Fitting an antibody Fv to a PTS EIIB type-3 domain

The chemical problem at this site was to cover a partly greasy surface while satisfying the charges around it. The target, a PTS EIIB type-3 domain-containing protein from Enterococcaceae, presented loops rich in proline, glycine and aromatic residues, bordered by lysines and carboxylates. All structures and outcomes described here were computed, and none was checked by experiment.

Target sequence: MMKKIAFVLYGKQLVSVTYIGGLPYTKDLEKKLQAALADTYEVTFKWEEALKNQTVDALIIPEPFMPILNEGNIPEIKVPAHLLLDKQVVEVKRIIDEFFY

Starting Fv: VH: QVQLVQSGAEVKKPGASVKVSCKASGYTFTGSAIHWVRQAPGQRLEWMGWILILIGYTKYSQKFQGRVTITRDTSASTAYMELSSLRSEDTAVYYCAGPSEKFPDKGTLDYWGQGTLVTVSS VL: DIQMTQSPSTLSASVGDRVTITCRASQSIDDEVAWYQQKPGKAPKLLIYDASKLASGVPSRFSGSGSGTEFTLTISSLQPDDFATYYCQQTFDALTTFGQGTKVEIK

In silico complex, binder last:
Amino acid sequence: MMKKIAFVLYGKQLVSVTYIGGLPYTKDLEKKLQAALADTYEVTFKWEEALKNQTVDALIIPEPFMPILNEGNIPEIKVPAHLLLDKQVVEVKRIIDEFFY
Amino acid sequence: QVQLVQSGAEVKKPGASVKVSCKASGYTFTGSAIHWVRQAPGQRLEWMGWILILIGYTKYSQKFQGRVTITRDTSASTAYMELSSLRSEDTAVYYCAGPSEKFPDKGTLDYWGQGTLVTVSS
Amino acid sequence: DIQMTQSPSTLSASVGDRVTITCRASQSIDDEVAWYQQKPGKAPKLLIYDASKLASGVPSRFSGSGSGTEFTLTISSLQPDDFATYYCQQTFDALTTFGQGTKVEIK
Repeated sequence: MMKKIAFVLYGKQLVSVTYIGGLPYTKDLEKKLQAALADTYEVTFKWEEALKNQTVDALIIPEPFMPILNEGNIPEIKVPAHLLLDKQVVEVKRIIDEFFY
Repeated sequence: QVQLVQSGAEVKKPGASVKVSCKASGYTFTGSAIHWVRQAPGQRLEWMGWILILIGYTKYSQKFQGRVTITRDTSASTAYMELSSLRSEDTAVYYCAGPSEKFPDKGTLDYWGQGTLVTVSS
Repeated sequence: DIQMTQSPSTLSASVGDRVTITCRASQSIDDEVAWYQQKPGKAPKLLIYDASKLASGVPSRFSGSGSGTEFTLTISSLQPDDFATYYCQQTFDALTTFGQGTKVEIK
């Protein structure tokens, strides 16, 4: 069964002192991530919904970042934020692959 | 109430540098990006670059790469744009701008500073 | 870089006219277009985002449409306050770009 992952690219957790902020201009990045990862992973960018409903095997979290409230204890895979901002999706996939495989 | 307040007008000679400040109030500064956009008299808007405040990551327009530096001071809620090797063609109003806190990922420029006139003359 | 090309460069119109401004992207950008209004001596003001969504406080006579490479801003019945310059912006890529602007003038 294919592993399911959610990217934490934007959003604001108002109930904590921690803010993720928004990575701007994520549409092109999301398309590139989907294309690079779709043969290996089920990918979503609706991470708040995935966390609430416990529908993914890991959250992909940019670093340095502020912590998110992860009440479901879903595994967190930390990725240097600059890799996402620079759309280095092959290196992002390598990091995710290393966690699962 | 979100406000972006910029430093005052400047007059510079060719070859000098200018550093314009943009102080933010009324929202969470570290969760945002600040853009710099200029407009020469009677001309179009020209995007220069942006900074993601949280991590200091920048992107610059290719036209300004090598001459522009965008920085921030999170403790002062202030972003800066420095343009070096000024020429008369750099005479413009320089704006800072940023997105709404509700939709930081949209990349739209919901809030604008009042603009800073930089005049470059011999 | 993604180029945004506006037409027309200048448009003469009367109060009450329907005004349409076009913006074309050099590649497909989904619905990632914003529109701005700018009056002389003032900073631009956001009107439309995601091609068709009205920003807060913007009158309903403003509307946007389009996807892919071609986008329009429409003013259904031009008002005196609407004589200004209008810019489109692509928000698809981090190297964001503006169109060259369309000046709407009184006829």

Binder residues carry HC or LC for the heavy or light chain, and unlabelled residues belong to the target. Numbering is sequential along each chain.

In the starting model, HC His35, HC Trp50 and both CDR3 loops gathered around the target's Tyr25. CDR-H2 also reached Pro64, Leu85 and Asp86, while the acidic CDR-L1 paired with Lys27 and Lys31 on a helix. This design was the first running best.

In trial 1, the binder with HC D105N and LC A94S was a stronger predicted hit than the running best. HC Asn105, in CDR-H3, kept the aspartate's packing against Tyr10 and its backbone hydrogen bond with Tyr25, and added a hydrogen bond to Thr26, perhaps because an amide can donate as well as accept. LC Ser94, in CDR-L3, lay against Tyr25 as the alanine had. Neither edit was tested alone, and both were carried forward.

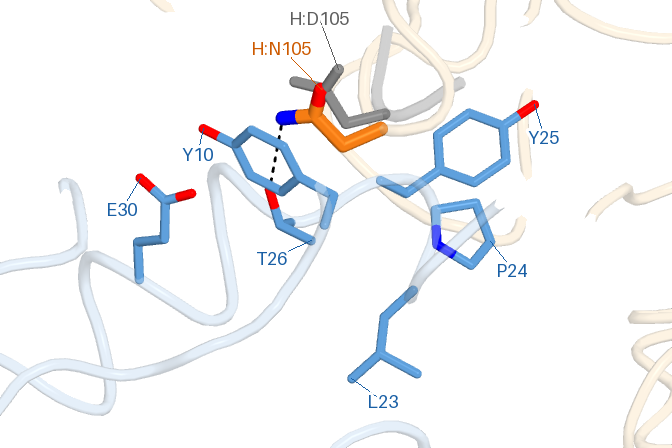
HC D105N near Tyr10, Tyr25 and Thr26, with the old side chain gray, the new one orange and target residues blue. These views use one predicted model apiece and draw its polar contacts as dashes; the discussion ignores those that don't recur across predictions.

Engineered into the running best in trial 2, HC W50I and LC D30Q roughly preserved predicted binding. The smaller HC Ile50, in CDR-H2, still touched Pro24 but no longer Tyr25. LC Gln30 gave up the salt bridge to Lys31 and only grazed Lys27, and HC Pro104 left Gly21. The contacts did not explain why these losses cost so little. Neither edit was kept.

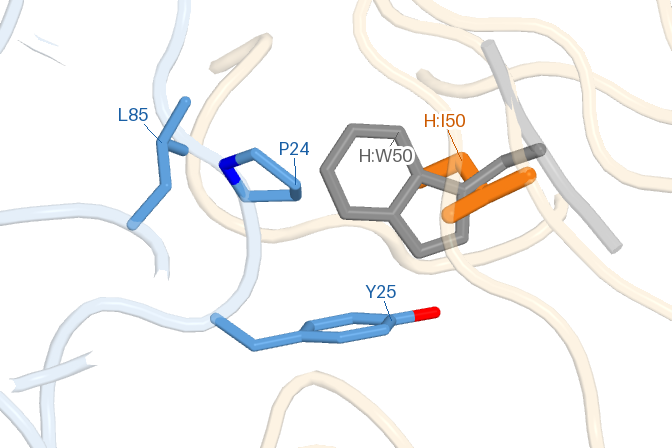
HC W50I beside the target's Pro24, Tyr25 and Leu85.

Trial 3 introduced HC Y57W and LC E32Y, and predicted binding declined. In CDR-H2, HC Tyr57 had rested on Leu85 and Asp86 and hydrogen-bonded to the latter; tryptophan retained only Leu85. LC Tyr32 still lay along Lys27 but could not replace the glutamate's salt bridge. Either lost polar interaction might have mattered, and the running best stood.

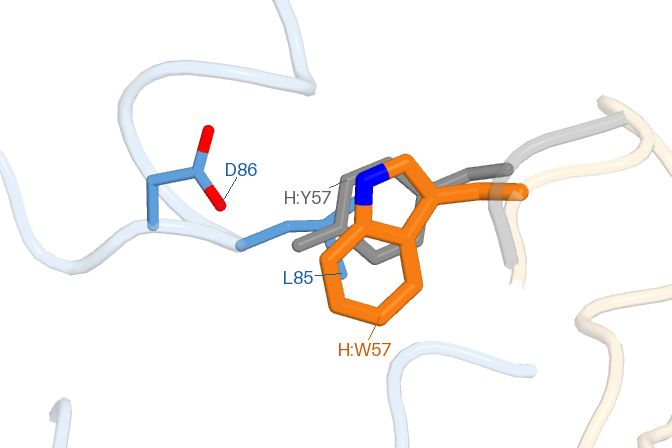
HC Y57W with the target's Leu85 and Asp86.

I'd call trial 4, HC T28N with LC T96V, neutral for predicted binding. In CDR-H1, HC Thr28 had packed against Thr18, whereas asparagine merely brushed Tyr19. LC Val96, similar in shape to threonine, kept the CDR-L3 contact with Tyr25. HC His35 gained a hydrogen bond to Tyr25 while HC Asn105 lost its bond to Thr26, possibly an even exchange. The pair was set aside.

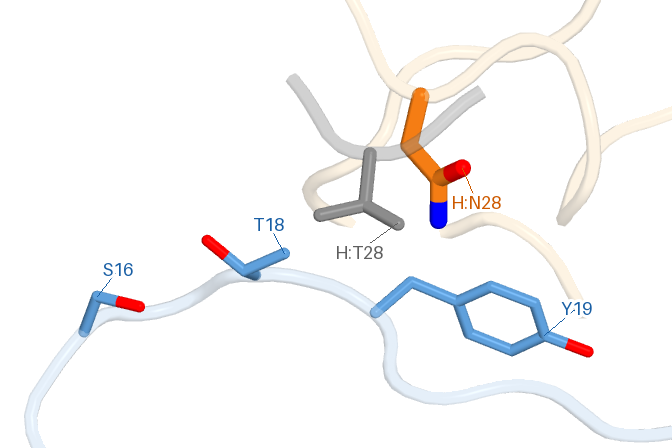
HC T28N near the target's Ser16, Thr18 and Tyr19.

The HC Y57D, LC D30N mutant of trial 5 looked like a large step backward in the prediction. It could not be placed reliably on the target, so there were no new contacts to read. On the old geometry, HC Asp57 would have faced the like charge of Asp86, and LC Asn30 would have forfeited the salt bridge to Lys31. Since trial 2 had tolerated losing that bridge, I suspected the repulsion more. Both edits were dropped.

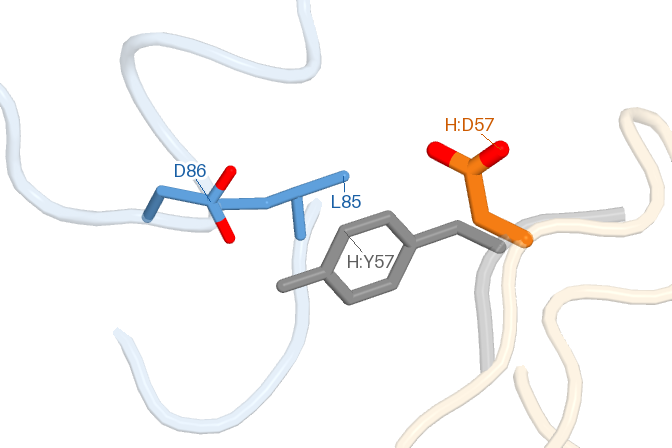
HC Y57D laid onto the earlier design's pose, beside the target's Leu85 and Asp86.

Modelled with the target, the HC L54Y, HC Y57H variant of trial 6 seemed no different as a binder. HC Leu54 in CDR-H2 had touched Phe65, and tyrosine spread across Pro64, Phe65 and Met66. HC His57 kept the hydrogen bond to Asp86 and packed against His82 and Leu85, while HC Lys59 gained a salt bridge to Asp86. The broader contact brought no evident benefit, and the running best stayed.

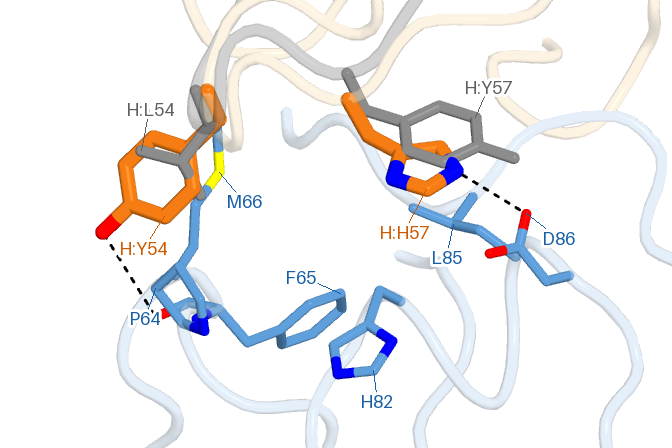
HC Y57H and HC L54Y with the target's Pro64, Phe65, Met66, His82, Leu85 and Asp86.

In trial 7, the binder with HC L54Y and HC E101L was a stronger predicted hit. HC Tyr54 covered Pro64 as well as Phe65, a natural pairing because aromatic faces stack well on proline rings. HC residue 101, in CDR-H3, made no lasting target contact as glutamate or leucine. The same tyrosine had come without a gain in trial 6, so the accompanying edits apparently mattered, though the contacts did not show how. Both edits entered the running best.

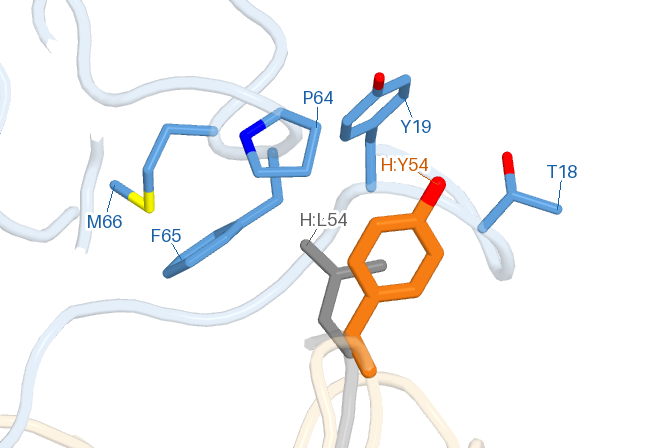
HC L54Y near the target's Pro64, Phe65 and Met66.

Built into that design in trial 8, HC N105L and LC S94A greatly loosened predicted binding. No dependable pose emerged. Leucine could not offer the side-chain hydrogen bonding of HC Asn105, which had engaged Thr26, and it may have fitted poorly beside Tyr10 and Tyr25. The LC edit only restored the starting alanine next to Tyr25, making the leucine the likelier cause. Neither was retained.

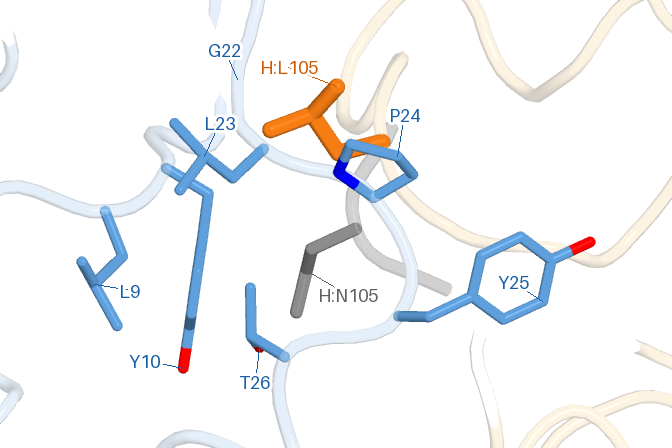
HC N105L laid onto the earlier design's pose, among the target's Tyr10, Pro24, Tyr25 and Thr26.

Trial 9 brought HC G31D, LC V33L and LC L95P, and the computed outcome was a steep decline. HC Gly31 in CDR-H1 had skimmed Ile20 and Gly21; aspartate instead met the nonpolar Val17, a poor partner for a charge. Neither LC position, in CDR-L1 and CDR-L3 respectively, held a steady contact before or after. The pose shifted, parting HC Leu52 from Pro24, removing HC Tyr57's packing on Asp86 and breaking HC Asn105's backbone bond with Tyr25. No single edit could be blamed, and all were discarded.

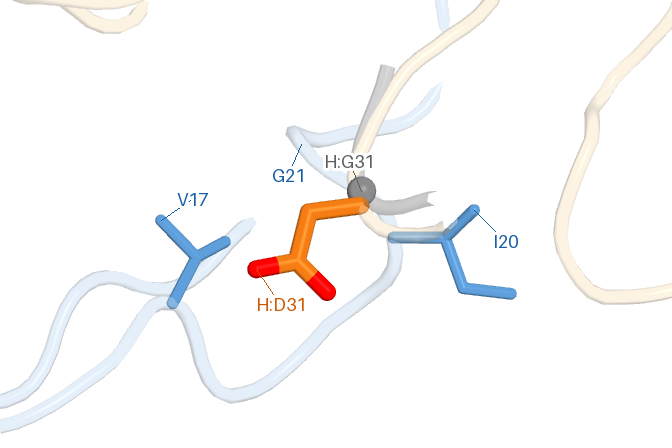
HC G31D beside the target's Val17, Ile20 and Gly21.

I'd call trial 10, HC Y54R with HC L101R, a loser for predicted binding. HC Arg54 abandoned Pro64 and Phe65 for Ile20, and HC Arg101 just reached Val15 and Val17, where leucine had made no steady contact. HC Gly107 also lost its backbone hydrogen bond to Tyr25. Both new charges met hydrocarbon, which probably repaid little of the cost of shedding water. The running best was unchanged.

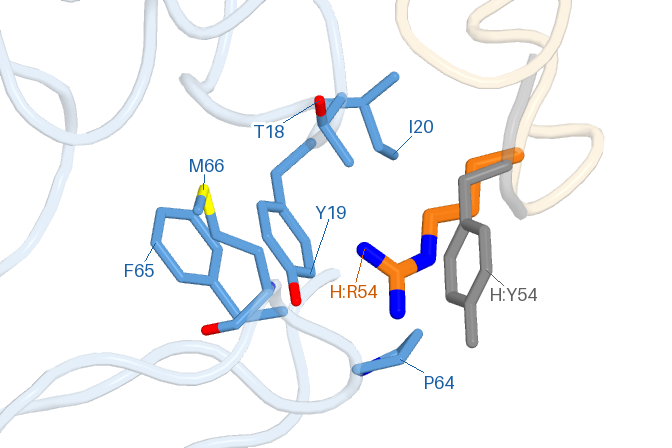
HC Y54R with the target's Ile20, Pro64 and Phe65.

The HC Y54P, LC D93E mutant of trial 11 looked like a step backward in the model. Proline kept Phe65 but lost the tyrosine's contact with Pro64. LC Asp93 in CDR-L3 had bridged to Lys87 despite sitting near Asp28; the longer glutamate lost the bridge and scarcely touched Tyr25, suggesting that reach mattered as well as charge. Neither edit was adopted.

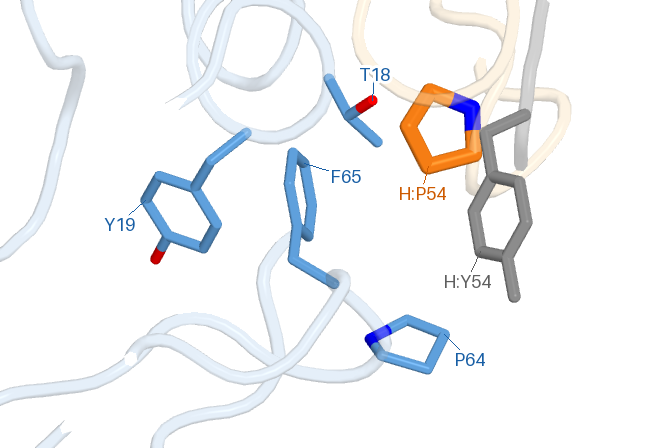
HC Y54P near the target's Pro64 and Phe65.

Modelled in the complex, the HC F103I, LC T91I variant of trial 12 seemed to bind about as well as the running best. HC residue 103 in CDR-H3 had no steady contact either way, while LC Ile91 in CDR-L3 lost the threonine's contact with Tyr25. The hydrogen bonds from HC Asn105 to Thr26 and HC Gly107 to Tyr25 also went, so neither appeared indispensable. The edits were left behind.

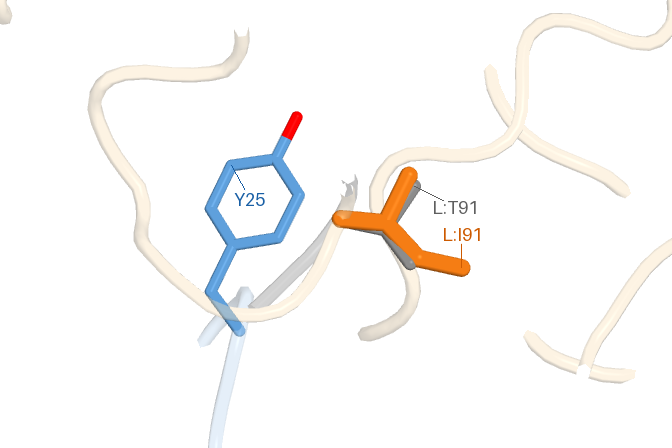
LC T91I beside the target's Tyr25.

In trial 13, the binder with HC I53P, HC K106R and LC L95P was a stronger predicted hit. HC Lys106 in CDR-H3 had made no steady contact. Arginine packed against Tyr10 and Lys27, hydrogen-bonded to Tyr10, paired backbones with Tyr25 and formed a salt bridge with Glu30, which plausibly offset the nearby positive charge of Lys27. The prolines made no steady contact, like the residues they replaced, but may have reshaped CDR-H2 and CDR-L3.

The pose shifted as well. HC His35 gained Pro24, HC Trp50 gained Leu85, and LC Phe92 formed a backbone bond with Lys27, while HC Tyr54 left Pro64, HC Tyr57 left Asp86 and HC Asn105 left Tyr10. The arginine was the most visible change, but its share was not isolated. All three edits were carried forward, including the LC L95P that had fared badly with different partners in trial 9.

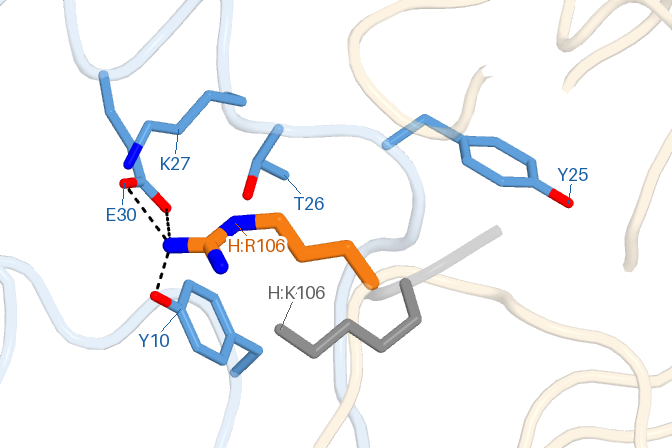
HC K106R among the target's Tyr10, Tyr25, Lys27 and Glu30.

Engineered into the running best in trial 14, HC S32G and LC F92I loosened predicted binding. HC Ser32 in CDR-H1 had hydrogen-bonded to the backbone of Ile20, whereas glycine only brushed Ile20 and Gly21. LC Ile92 in CDR-L3 kept the packing and backbone bonds with Lys27 and Asp28 but lacked the phenyl ring's reach to Lys31. HC Trp50 also slipped off Tyr25. Either smaller side chain could have been responsible, and both were rejected.

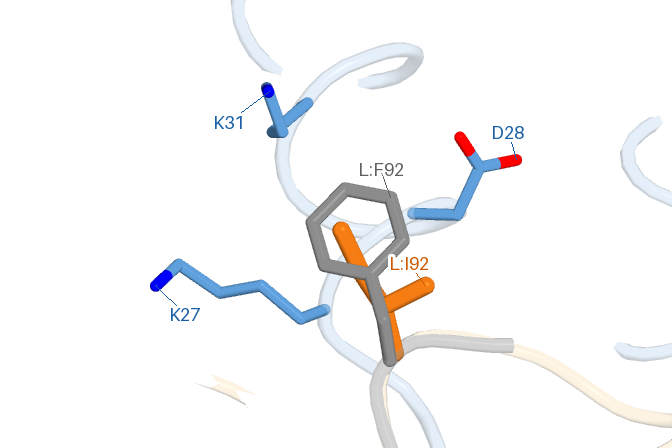
LC F92I with the target's Lys27, Asp28 and Lys31.

Trial 15 introduced HC Y54F and HC Y57I, and predicted binding improved. In the shifted pose, HC Tyr54 lay on Met66 and Pro67, and phenylalanine held both without the hydroxyl. HC Tyr57 had packed against Pro64 and Ala81 and hydrogen-bonded to the backbone of Glu63 and Pro64; isoleucine kept only the Pro64 packing. The contacts alone did not explain the gain, although burying less polar side chains may have been cheaper here. Both edits were kept.

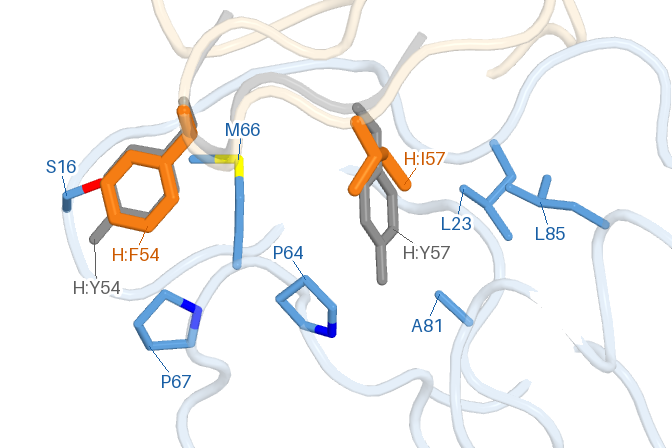
HC Y57I and HC Y54F near the target's Pro64, Met66, Pro67 and Ala81.

I'd call trial 16, HC T28A with HC L109G, a heavy loser for predicted binding. The model found no trustworthy placement. HC Thr28 had rested on Val17, and HC Leu109 had only grazed Tyr25, modest contacts for so large an effect. Glycine may have unsettled the base of CDR-H3, but that remained a guess, and neither edit was taken up.

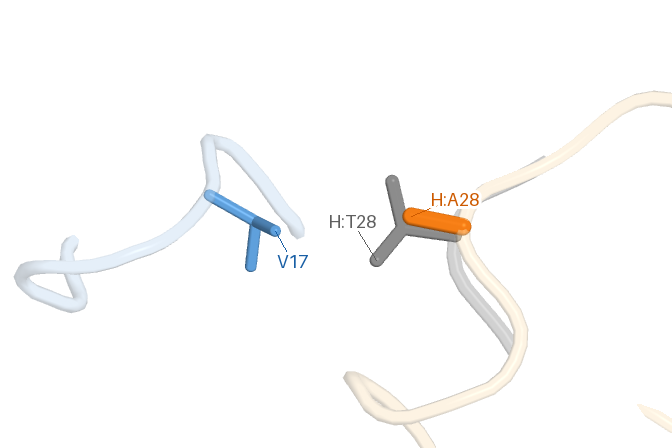
HC T28A laid onto the earlier design's pose, beside the target's Val17.

The overall best was the design from trial 15, carrying HC I53P, L54F, Y57I, E101L, D105N and K106R, with LC A94S and L95P. It was predicted to bind far better than the start, with a confidently modelled interface.

Final Fv: VH: QVQLVQSGAEVKKPGASVKVSCKASGYTFTGSAIHWVRQAPGQRLEWMGWILPFIGITKYSQKFQGRVTITRDTSASTAYMELSSLRSEDTAVYYCAGPSLKFPNRGTLDYWGQGTLVTVSS VL: DIQMTQSPSTLSASVGDRVTITCRASQSIDDEVAWYQQKPGKAPKLLIYDASKLASGVPSRFSGSGSGTEFTLTISSLQPDDFATYYCQQTFDSPTTFGQGTKVEIK

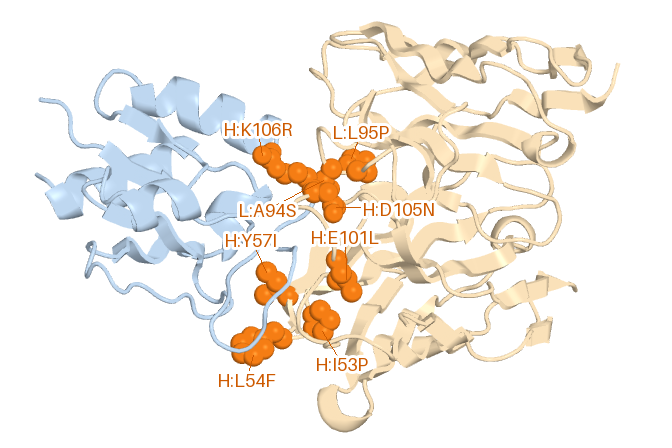
The whole final complex, with the target pale blue, the binder pale orange and side chains that differ from the start as orange spheres.

In the end, the predictions favored a binder that enclosed Tyr25 with aromatic and small polar side chains: HC His35, HC Trp47, HC Trp50, LC Thr91 and LC Thr96. CDR-H3 added backbone hydrogen bonds to Tyr25, and did best with asparagine at HC 105 and an arginine at HC 106 reaching Tyr10 and Glu30. The stretch from Pro64 to Pro67 suited an aromatic ring at HC 54 and, in the final pose, isoleucines at HC 55 and HC 57. At the rim, the favored design laid LC Phe92 along the helix and paired HC Lys59 with Asp86, LC Asp30 with Lys31, and LC Asp93 with Lys87.

The predictions disfavored variants that put new charges against nonpolar loop residues or an acid beside Asp86. They also went against variants with proline at HC 54, tryptophan at HC 57, leucine at HC 105, glycine at HC 32 or HC 109, tyrosine at LC 32, isoleucine at LC 92 or glutamate at LC 93. Because every edit came with at least one other, these preferences were firmer for the combinations than for any single residue.